Interviewer: The target is subunit III of a cbb3-type cytochrome c oxidase from Sphingobacteriaceae, with the sequence MRKNLIAVLGVSVTYALAVYSCQPNVSIETAQYAVNGQKLYGVHCQNCHGAKGEGLGMLYPPLTDTAYLATNRAALACIVKNGLEGPVIVDGKTYEGAMPGIPQLSAVEIAYILTYVTTRFGNSTNTYSQDEVKEALEQCQ

The starting design is a 66-residue minibinder: WRIIIIIIILKKIYEIKRRRNRRRFQRELQRRARFYSPQQRQEIQQFHQELDLQQQQRFEELLLRR

This is the structural model for those sequences.
């Protein structure tokens, strides 16, 4: 009787707490990086990937594949700096074209761009830090 | 109908948390206000509002998928 009601409330509270814990708590630092990154995204990335990261058909992949961004987070800095040659699978589609690198970007600028991309288009609520970029770039060549 | 009531309660809990997080962010931004220009503060605020809306849309999609 009341046991079943208490158990249902217990499960509901647990589920609500899990949802509550998944709520983003974005720091001022992350927001500042993302704001700076949005401006750089407009200059360097938007012409191919679109204002909403939607990509362009089969030519340019979307940047909204949250699983790709999360799984390949360590490689993202290298992709921006040095480019990426296909094939890659994004959003279930195979893209075979090459993405050119932007070697003139500094580690700070890459951190800004990647913070914007991973938060706005991905599921991250954290800064892609300058140290994270520098470490990743040391592994690229 | 009991499931519907639970969903309504969960949505209210989510909204209460969302409002509290927004107030926290505003207080932190105000505390650091002298380190940012008025334009920078506005841009930071706008980003947070847009991200908050995006997260709310994702939450509602998760509830409605079933």
């Amino acid at each position: 009787m009341r046991k079943n009601l208490i158990a249902v409330l217990g499960v509901s509270v647990t589920y609500a707490l899990a949802v509550y814990s998944c709520q983003p708590n974005v720091s001022i630092e992350t927001a500042q990086y993302a704001v700076n990154g949005q401006k750089l995204y407009g200059v360097h990335c938007q012409n191919c990937h679109g204002a909403k990261g939607e990509g362009l058909g089969m030519l340019y992949p979307p940047l909204t594949d949250t699983a790709y961004l999360a799984t390949n987070r360590a490689a993202l800095a290298c992709i921006v700096k040095n480019g990426l040659e296909g094939p890659v699978i994004v959003d279930g589609k195979t893209y075979e074209g090459a993405m050119p690198g932007i070697p003139q970007l500094s580690a700070v600028e890459i951190a800004y761009i990647l913070t914007y991309v991973t938060t706005r288009f991905g599921n991250s609520t954290n800064t892609y830090s300058q140290d994270e970029v520098k470490e990743a770039l040391e592994q690229c060549q | 109908w009991r499931i519907i009531i639970i969903i309504i309660i969960l949505k209210k809990i989510y909204e209460i948390k969302r409002r509290r997080n927004r107030r926290r962010f505003q207080r932190e931004l105000q505390r650091r206000a002298r380190f940012y220009s008025p334009q920078q503060r506005q841009e930071i605020q706008q980003f947070h509002q847009e991200l908050d809306l995006q997260q709310q849309q994702r939450f509602e999609e998760l509830l409605l998928r079933r």

Where does it sit?

Designer: Its two helices cover target helical stretches around V19, I28 to K39 and R120, plus loops around P24 and N123. All structures and binding effects here are computational inferences, not observations.

Interviewer: Each mutant is compared with the working design, the best so far. What does Y14→H do in the binder's first helix?

Designer: Y14 lies against target V19 and Q23, hydrogen bonding to Q23. The replacement is predicted to be neutral. Histidine holds no steady contact, so those interactions seem dispensable here.

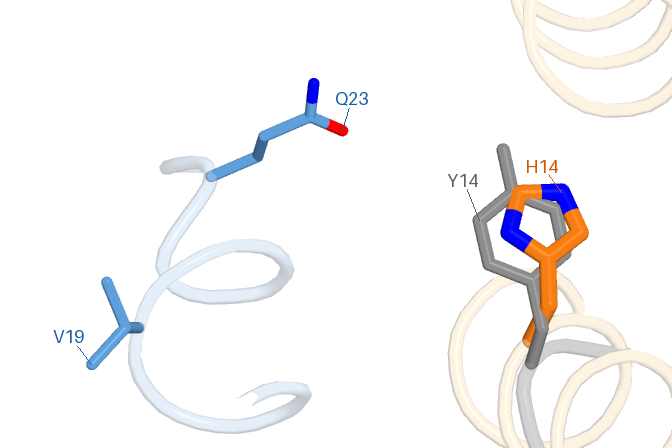
Y14→H near target V19 and Q23, with the old side chain gray, the new one orange and target residues blue. The close-ups each come from a single predicted structure, whose polar contacts are dashed; the discussion ignores those that don't recur across predictions.

Interviewer: And Y36→F, in the binder's loop?

Designer: Y36 rests on target I28 and Q32. Predicted affinity is essentially unchanged. Phenylalanine keeps both contacts, suggesting the hydroxyl adds little.

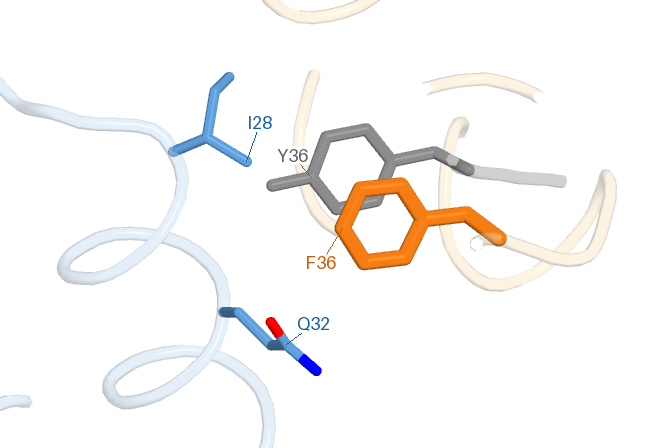
Y36→F beside target I28 and Q32.

Interviewer: What about F47→H with E50→L, in the second helix?

Designer: F47 covers target A31 and A34, while E50 forms a salt bridge with target R120. Predicted affinity decreases. No reliable binding arrangement emerges; a more polar ring or the lost charge could be responsible.

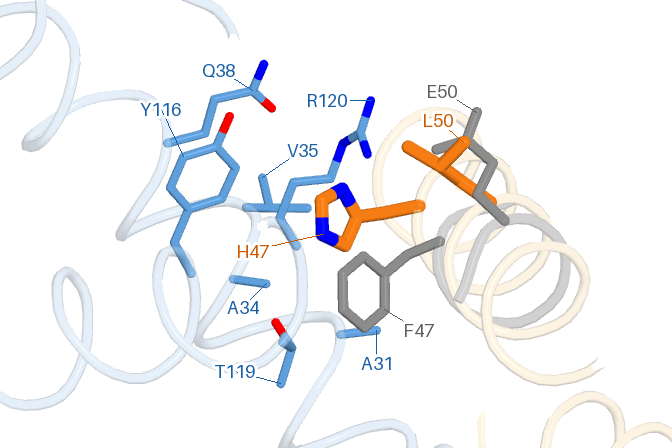
F47→H and E50→L near target A31, A34 and R120.

Interviewer: Suppose Y36→L comes with F47→Y?

Designer: The original rings meet target I28 and Q32, and A31 and A34, respectively. The pair is predicted to be deleterious. Leucine only grazes Q32, while tyrosine adds V35 and a hydrogen bond to target T119. Weaker loop packing may outweigh that, but the effects are inseparable.

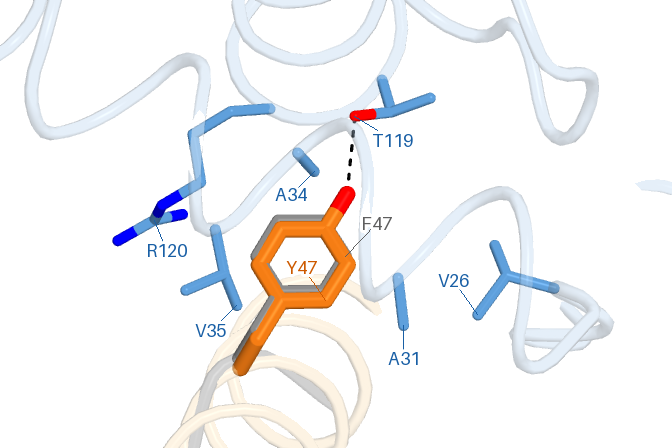
F47→Y among target A31, A34, V35 and T119.

Interviewer: How does L29→G fare?

Designer: L29, in the first helix, leans on target I28. Predicted affinity is lower. Glycine hardly reaches I28, and the E50 salt bridge disappears. Lost hydrophobic cover and a floppier helix are plausible causes.

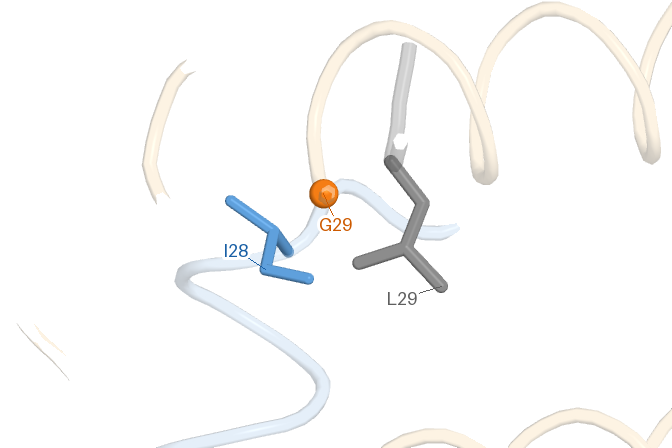
L29→G beside target I28.

Interviewer: And D52→L with Q55→R?

Designer: In the second helix, D52 has no stable partner and Q55 touches target P24. Predicted affinity increases, and this mutant becomes the working design. Both new residues meet P24, and R55 also lies against target N123 and hydrogen bonds to the backbone of T119, G122 and S124. Leucine suits proline's nonpolar ring and arginine suits backbone carbonyls, so either could contribute.

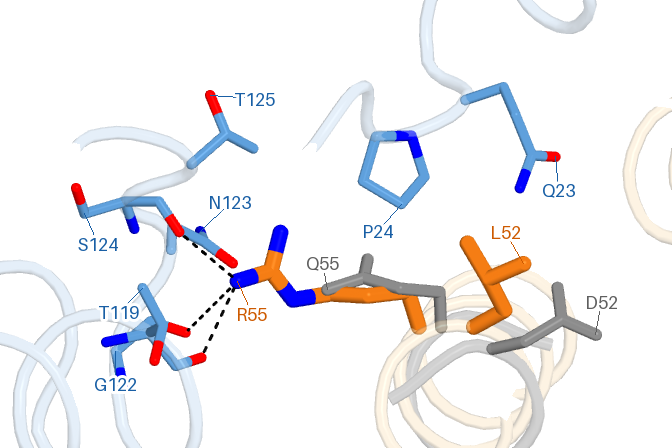
D52→L and Q55→R near target P24, T119, G122, N123 and S124.

Interviewer: With those retained, what about F25→T and E43→F?

Designer: F25, in the first helix, contacts target I28. E43, in the second, touches target V35 and pairs with K39. Predicted affinity falls sharply. The complex cannot be modelled confidently, perhaps because a hydrophobic ring and a salt bridge go together.

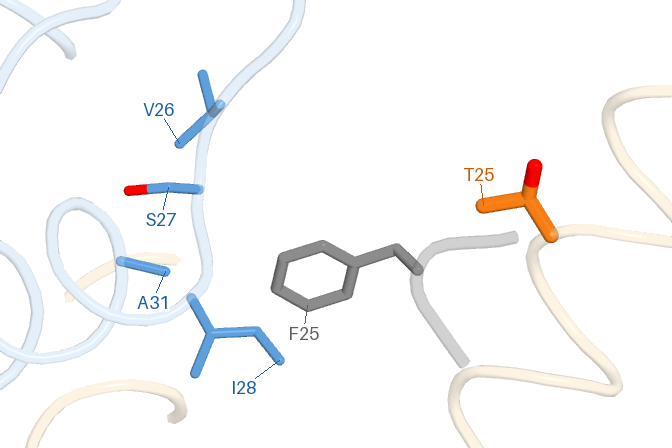
F25→T near target I28 and A31, overlaid on the earlier design's pose.

Interviewer: What does F47→M do alone?

Designer: F47 now spans target A31, A34, V35 and Y116. The replacement is predicted to be deleterious. Methionine keeps all four and adds Q38, so the contacts don't explain it; a rigid, flat ring may simply fit better.

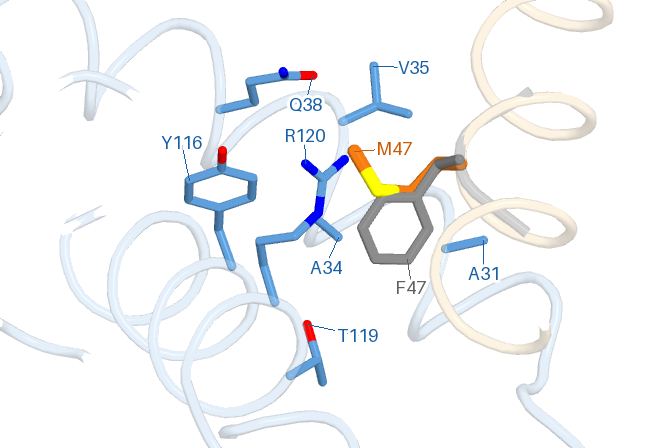
F47→M among target A31, A34, V35, Q38 and Y116.

Interviewer: And L51→K, further along that helix?

Designer: L51 sits against target V26. Predicted affinity is much lower. There is no dependable pose, possibly because a positive charge is unwelcome between that valine and target R120.

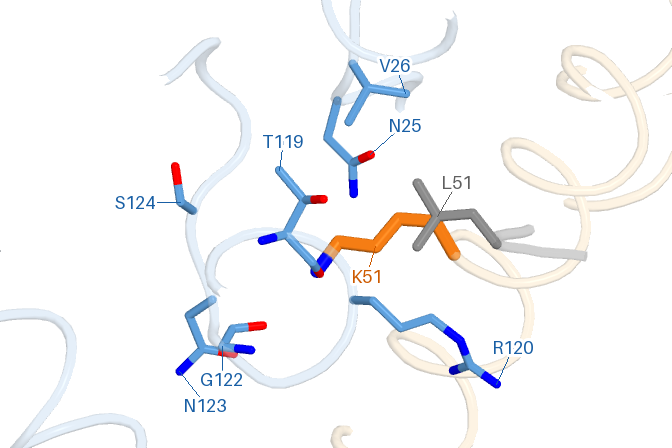
L51→K near target V26, T119 and R120.

Interviewer: How about I13→M with F59→Y?

Designer: I13, in the first helix, currently lacks a steady contact; F59, in the second, touches target V19. The pair is predicted to be neutral. Methionine reaches target Y20 while tyrosine nearly loses V19, so gain and loss may cancel.

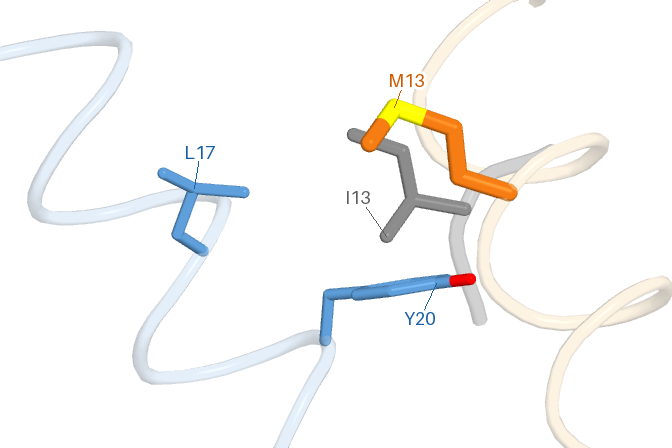
I13→M near target L17 and Y20.

Interviewer: What happens with K17→A?

Designer: Binder K17, in the first helix, lies along target Y20. The replacement is predicted to be beneficial and joins the working design. Alanine contacts target Y20 and Q23, and binder I13 gains V19 and Y20. A small, helix-favoring side chain probably lets the surfaces settle together.

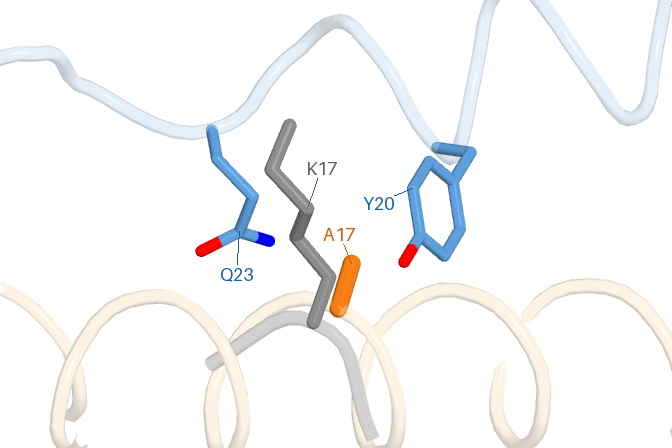
K17→A beside target Y20 and Q23.

Interviewer: From there, L51→I?

Designer: L51 now just brushes target V26, T119 and R120. Predicted affinity stays about level. Isoleucine rests on R120, though binder Q54 and R58 lose some contacts. Unlike lysine, a similar hydrophobe seems tolerated.

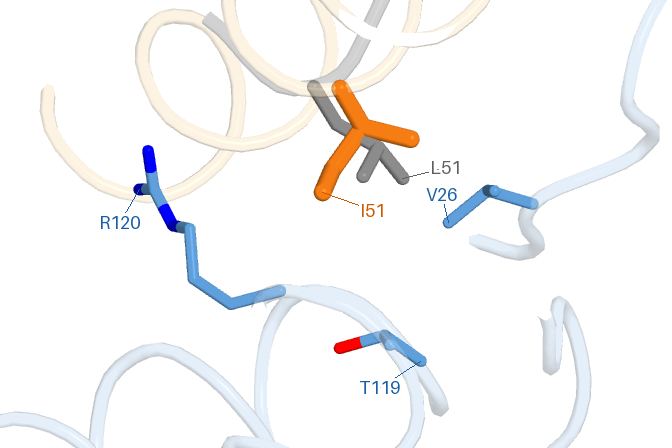
L51→I near target V26, T119 and R120.

Interviewer: And E50→Y?

Designer: E50 makes the salt bridge to target R120. This is predicted to be strongly deleterious. Tyrosine lies against R120 and hydrogen bonds to its backbone, but that apparently cannot replace the charge pairing.

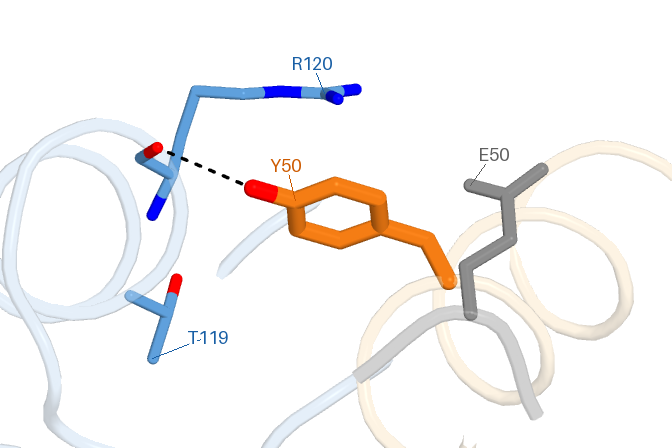
E50→Y beside target T119 and R120.

Interviewer: What about Q57→E?

Designer: Q57, in the second helix, has no lasting target contact. The replacement is predicted to be neutral. Glutamate has none either, so its charge probably goes unfelt.

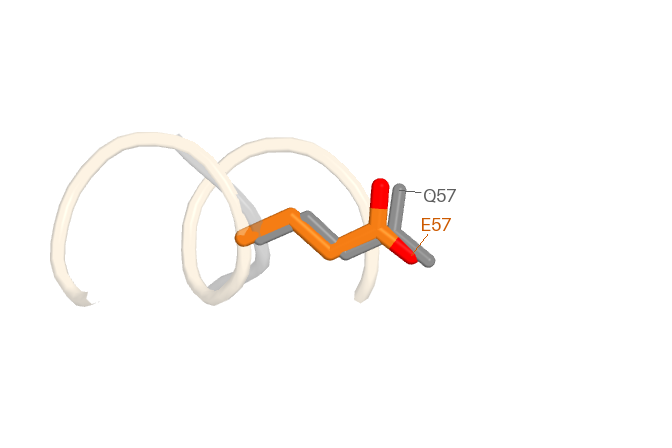
Q57→E, with no target residue close enough to draw.

Interviewer: And Y36→F together with Q56→E?

Designer: Y36 now touches only target I28, and Q56, in the second helix, has no steady partner. Predicted affinity barely moves. Phenylalanine meets I28 and Q32 while glutamate stays unengaged, again suggesting that either ring serves the loop.

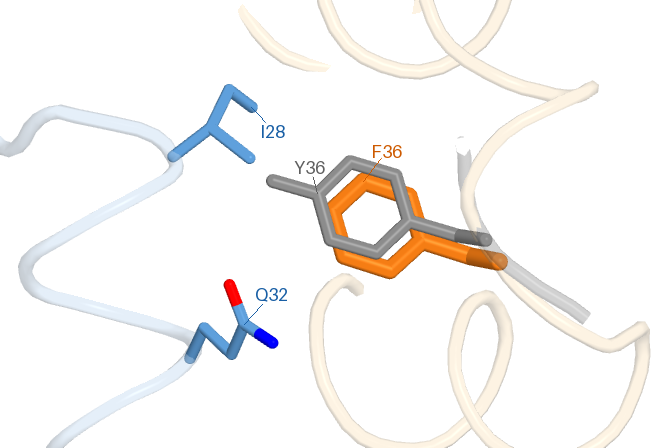
Y36→F next to target I28 and Q32.

Interviewer: What of Y14→F with E28→D, both in the first helix?

Designer: Y14 contacts target V19 and Q23, with a backbone hydrogen bond to Q23; binder E28 touches target I28. Predicted affinity decreases. Phenylalanine keeps only V19, while aspartate retains I28. Since histidine at 14 is tolerated earlier, aspartate's poor helix propensity is a suspect, though unproven.

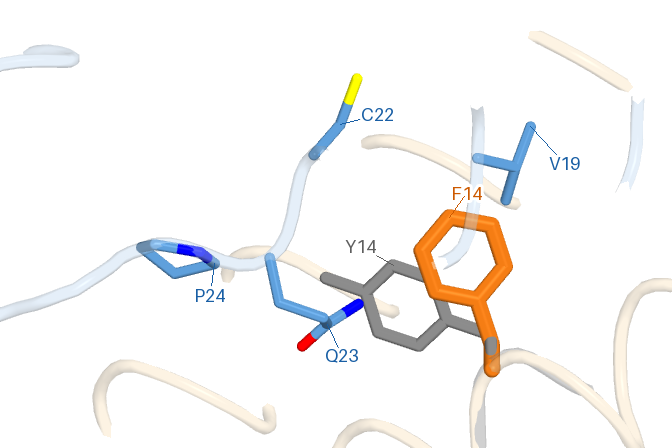
Y14→F near target V19 and Q23.

Interviewer: And E28→D with F47→L?

Designer: E28 meets target I28, and F47 reaches target A31, A34, V35, Y116 and R120. Predicted affinity is far lower. Aspartate scarcely touches I28, and leucine keeps only A34 and V35. Leucine likely underfills the site, although aspartate may share the cost.

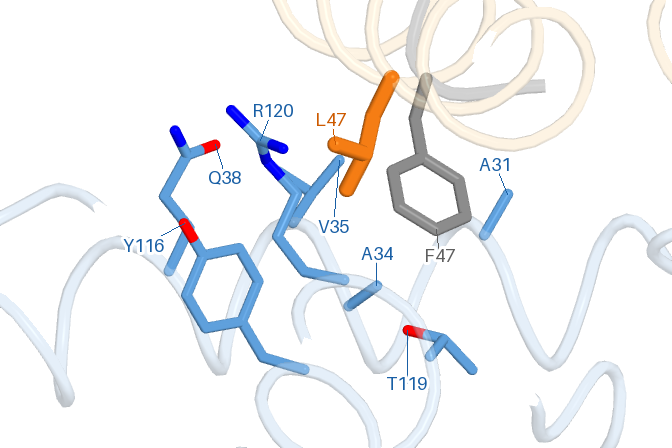
F47→L among target A31, A34, V35, Y116 and R120.

Interviewer: How do F25→W and I44→W fare together?

Designer: F25 sits on target I28, and I44, in the second helix, on target Q32. The pair is predicted to be deleterious. W25 adds target A31 and a hydrogen bond to the V26 backbone; W44 adds I28, A31 and V35. Yet binder Y36 loses I28 and F47 loses Y116, so the bulky rings may crowd their neighbors.

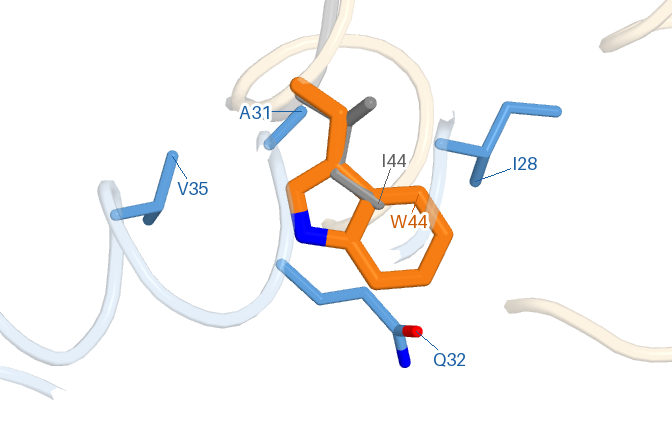
I44→W against target I28, A31, Q32 and V35.

Interviewer: And E15→N?

Designer: Binder E15, in the first helix, holds no regular target contact. Predicted affinity is about the same. Asparagine finds no partner either, consistent with a position outside the interface.

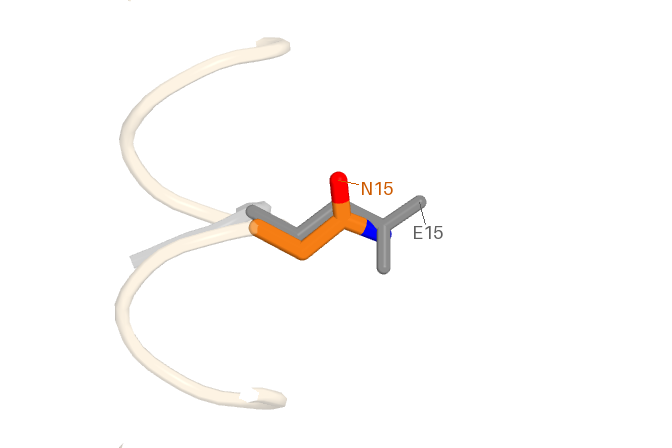
E15→N, with no target residue near enough to show.

Interviewer: Which design is best overall?

Designer: The one carrying K17→A, D52→L and Q55→R. Its predicted affinity is far higher than the starting design's, and its interface is modelled with confidence. Its sequence is WRIIIIIIILKKIYEIARRRNRRRFQRELQRRARFYSPQQRQEIQQFHQELLLQRQQRFEELLLRR

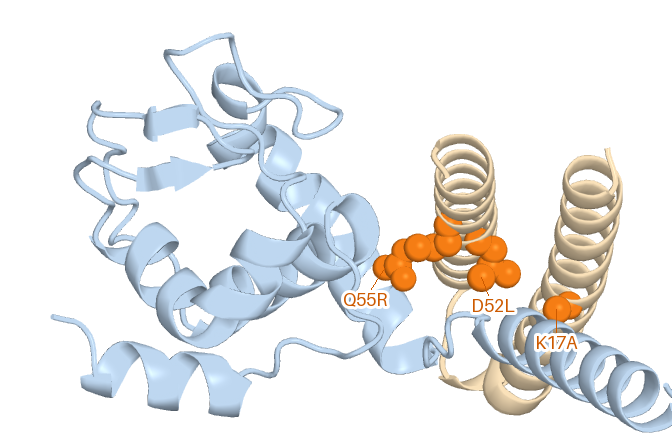
The final complex, with the target pale blue, the binder pale orange and side chains that differ from the start as orange spheres.

Interviewer: So what does this target want from a binder?

Designer: The predictions favor phenylalanine at binder position 47, over target A31, A34, V35 and Y116, and glutamate at 50, paired with target R120. They favor leucine at 29 against target I28, leucine or isoleucine at 51, and a small residue at 17 against target Y20. Leucine at 52 and arginine at 55 are favored as a pair, covering target P24 and bonding to the backbone from T119 to S124. F25 and E43 seem worth keeping, though neither is changed alone, and position 36 accepts tyrosine or phenylalanine.

The predictions disfavor losing the ring at 47 or the charge at 50, glycine at 29, lysine at 51, and paired tryptophans at 25 and 44. Both mutants with aspartate at 28 also lose predicted affinity. Positions 15, 56 and 57 tolerate the polar replacements tried, and extra contacts alone do not ensure higher predicted affinity.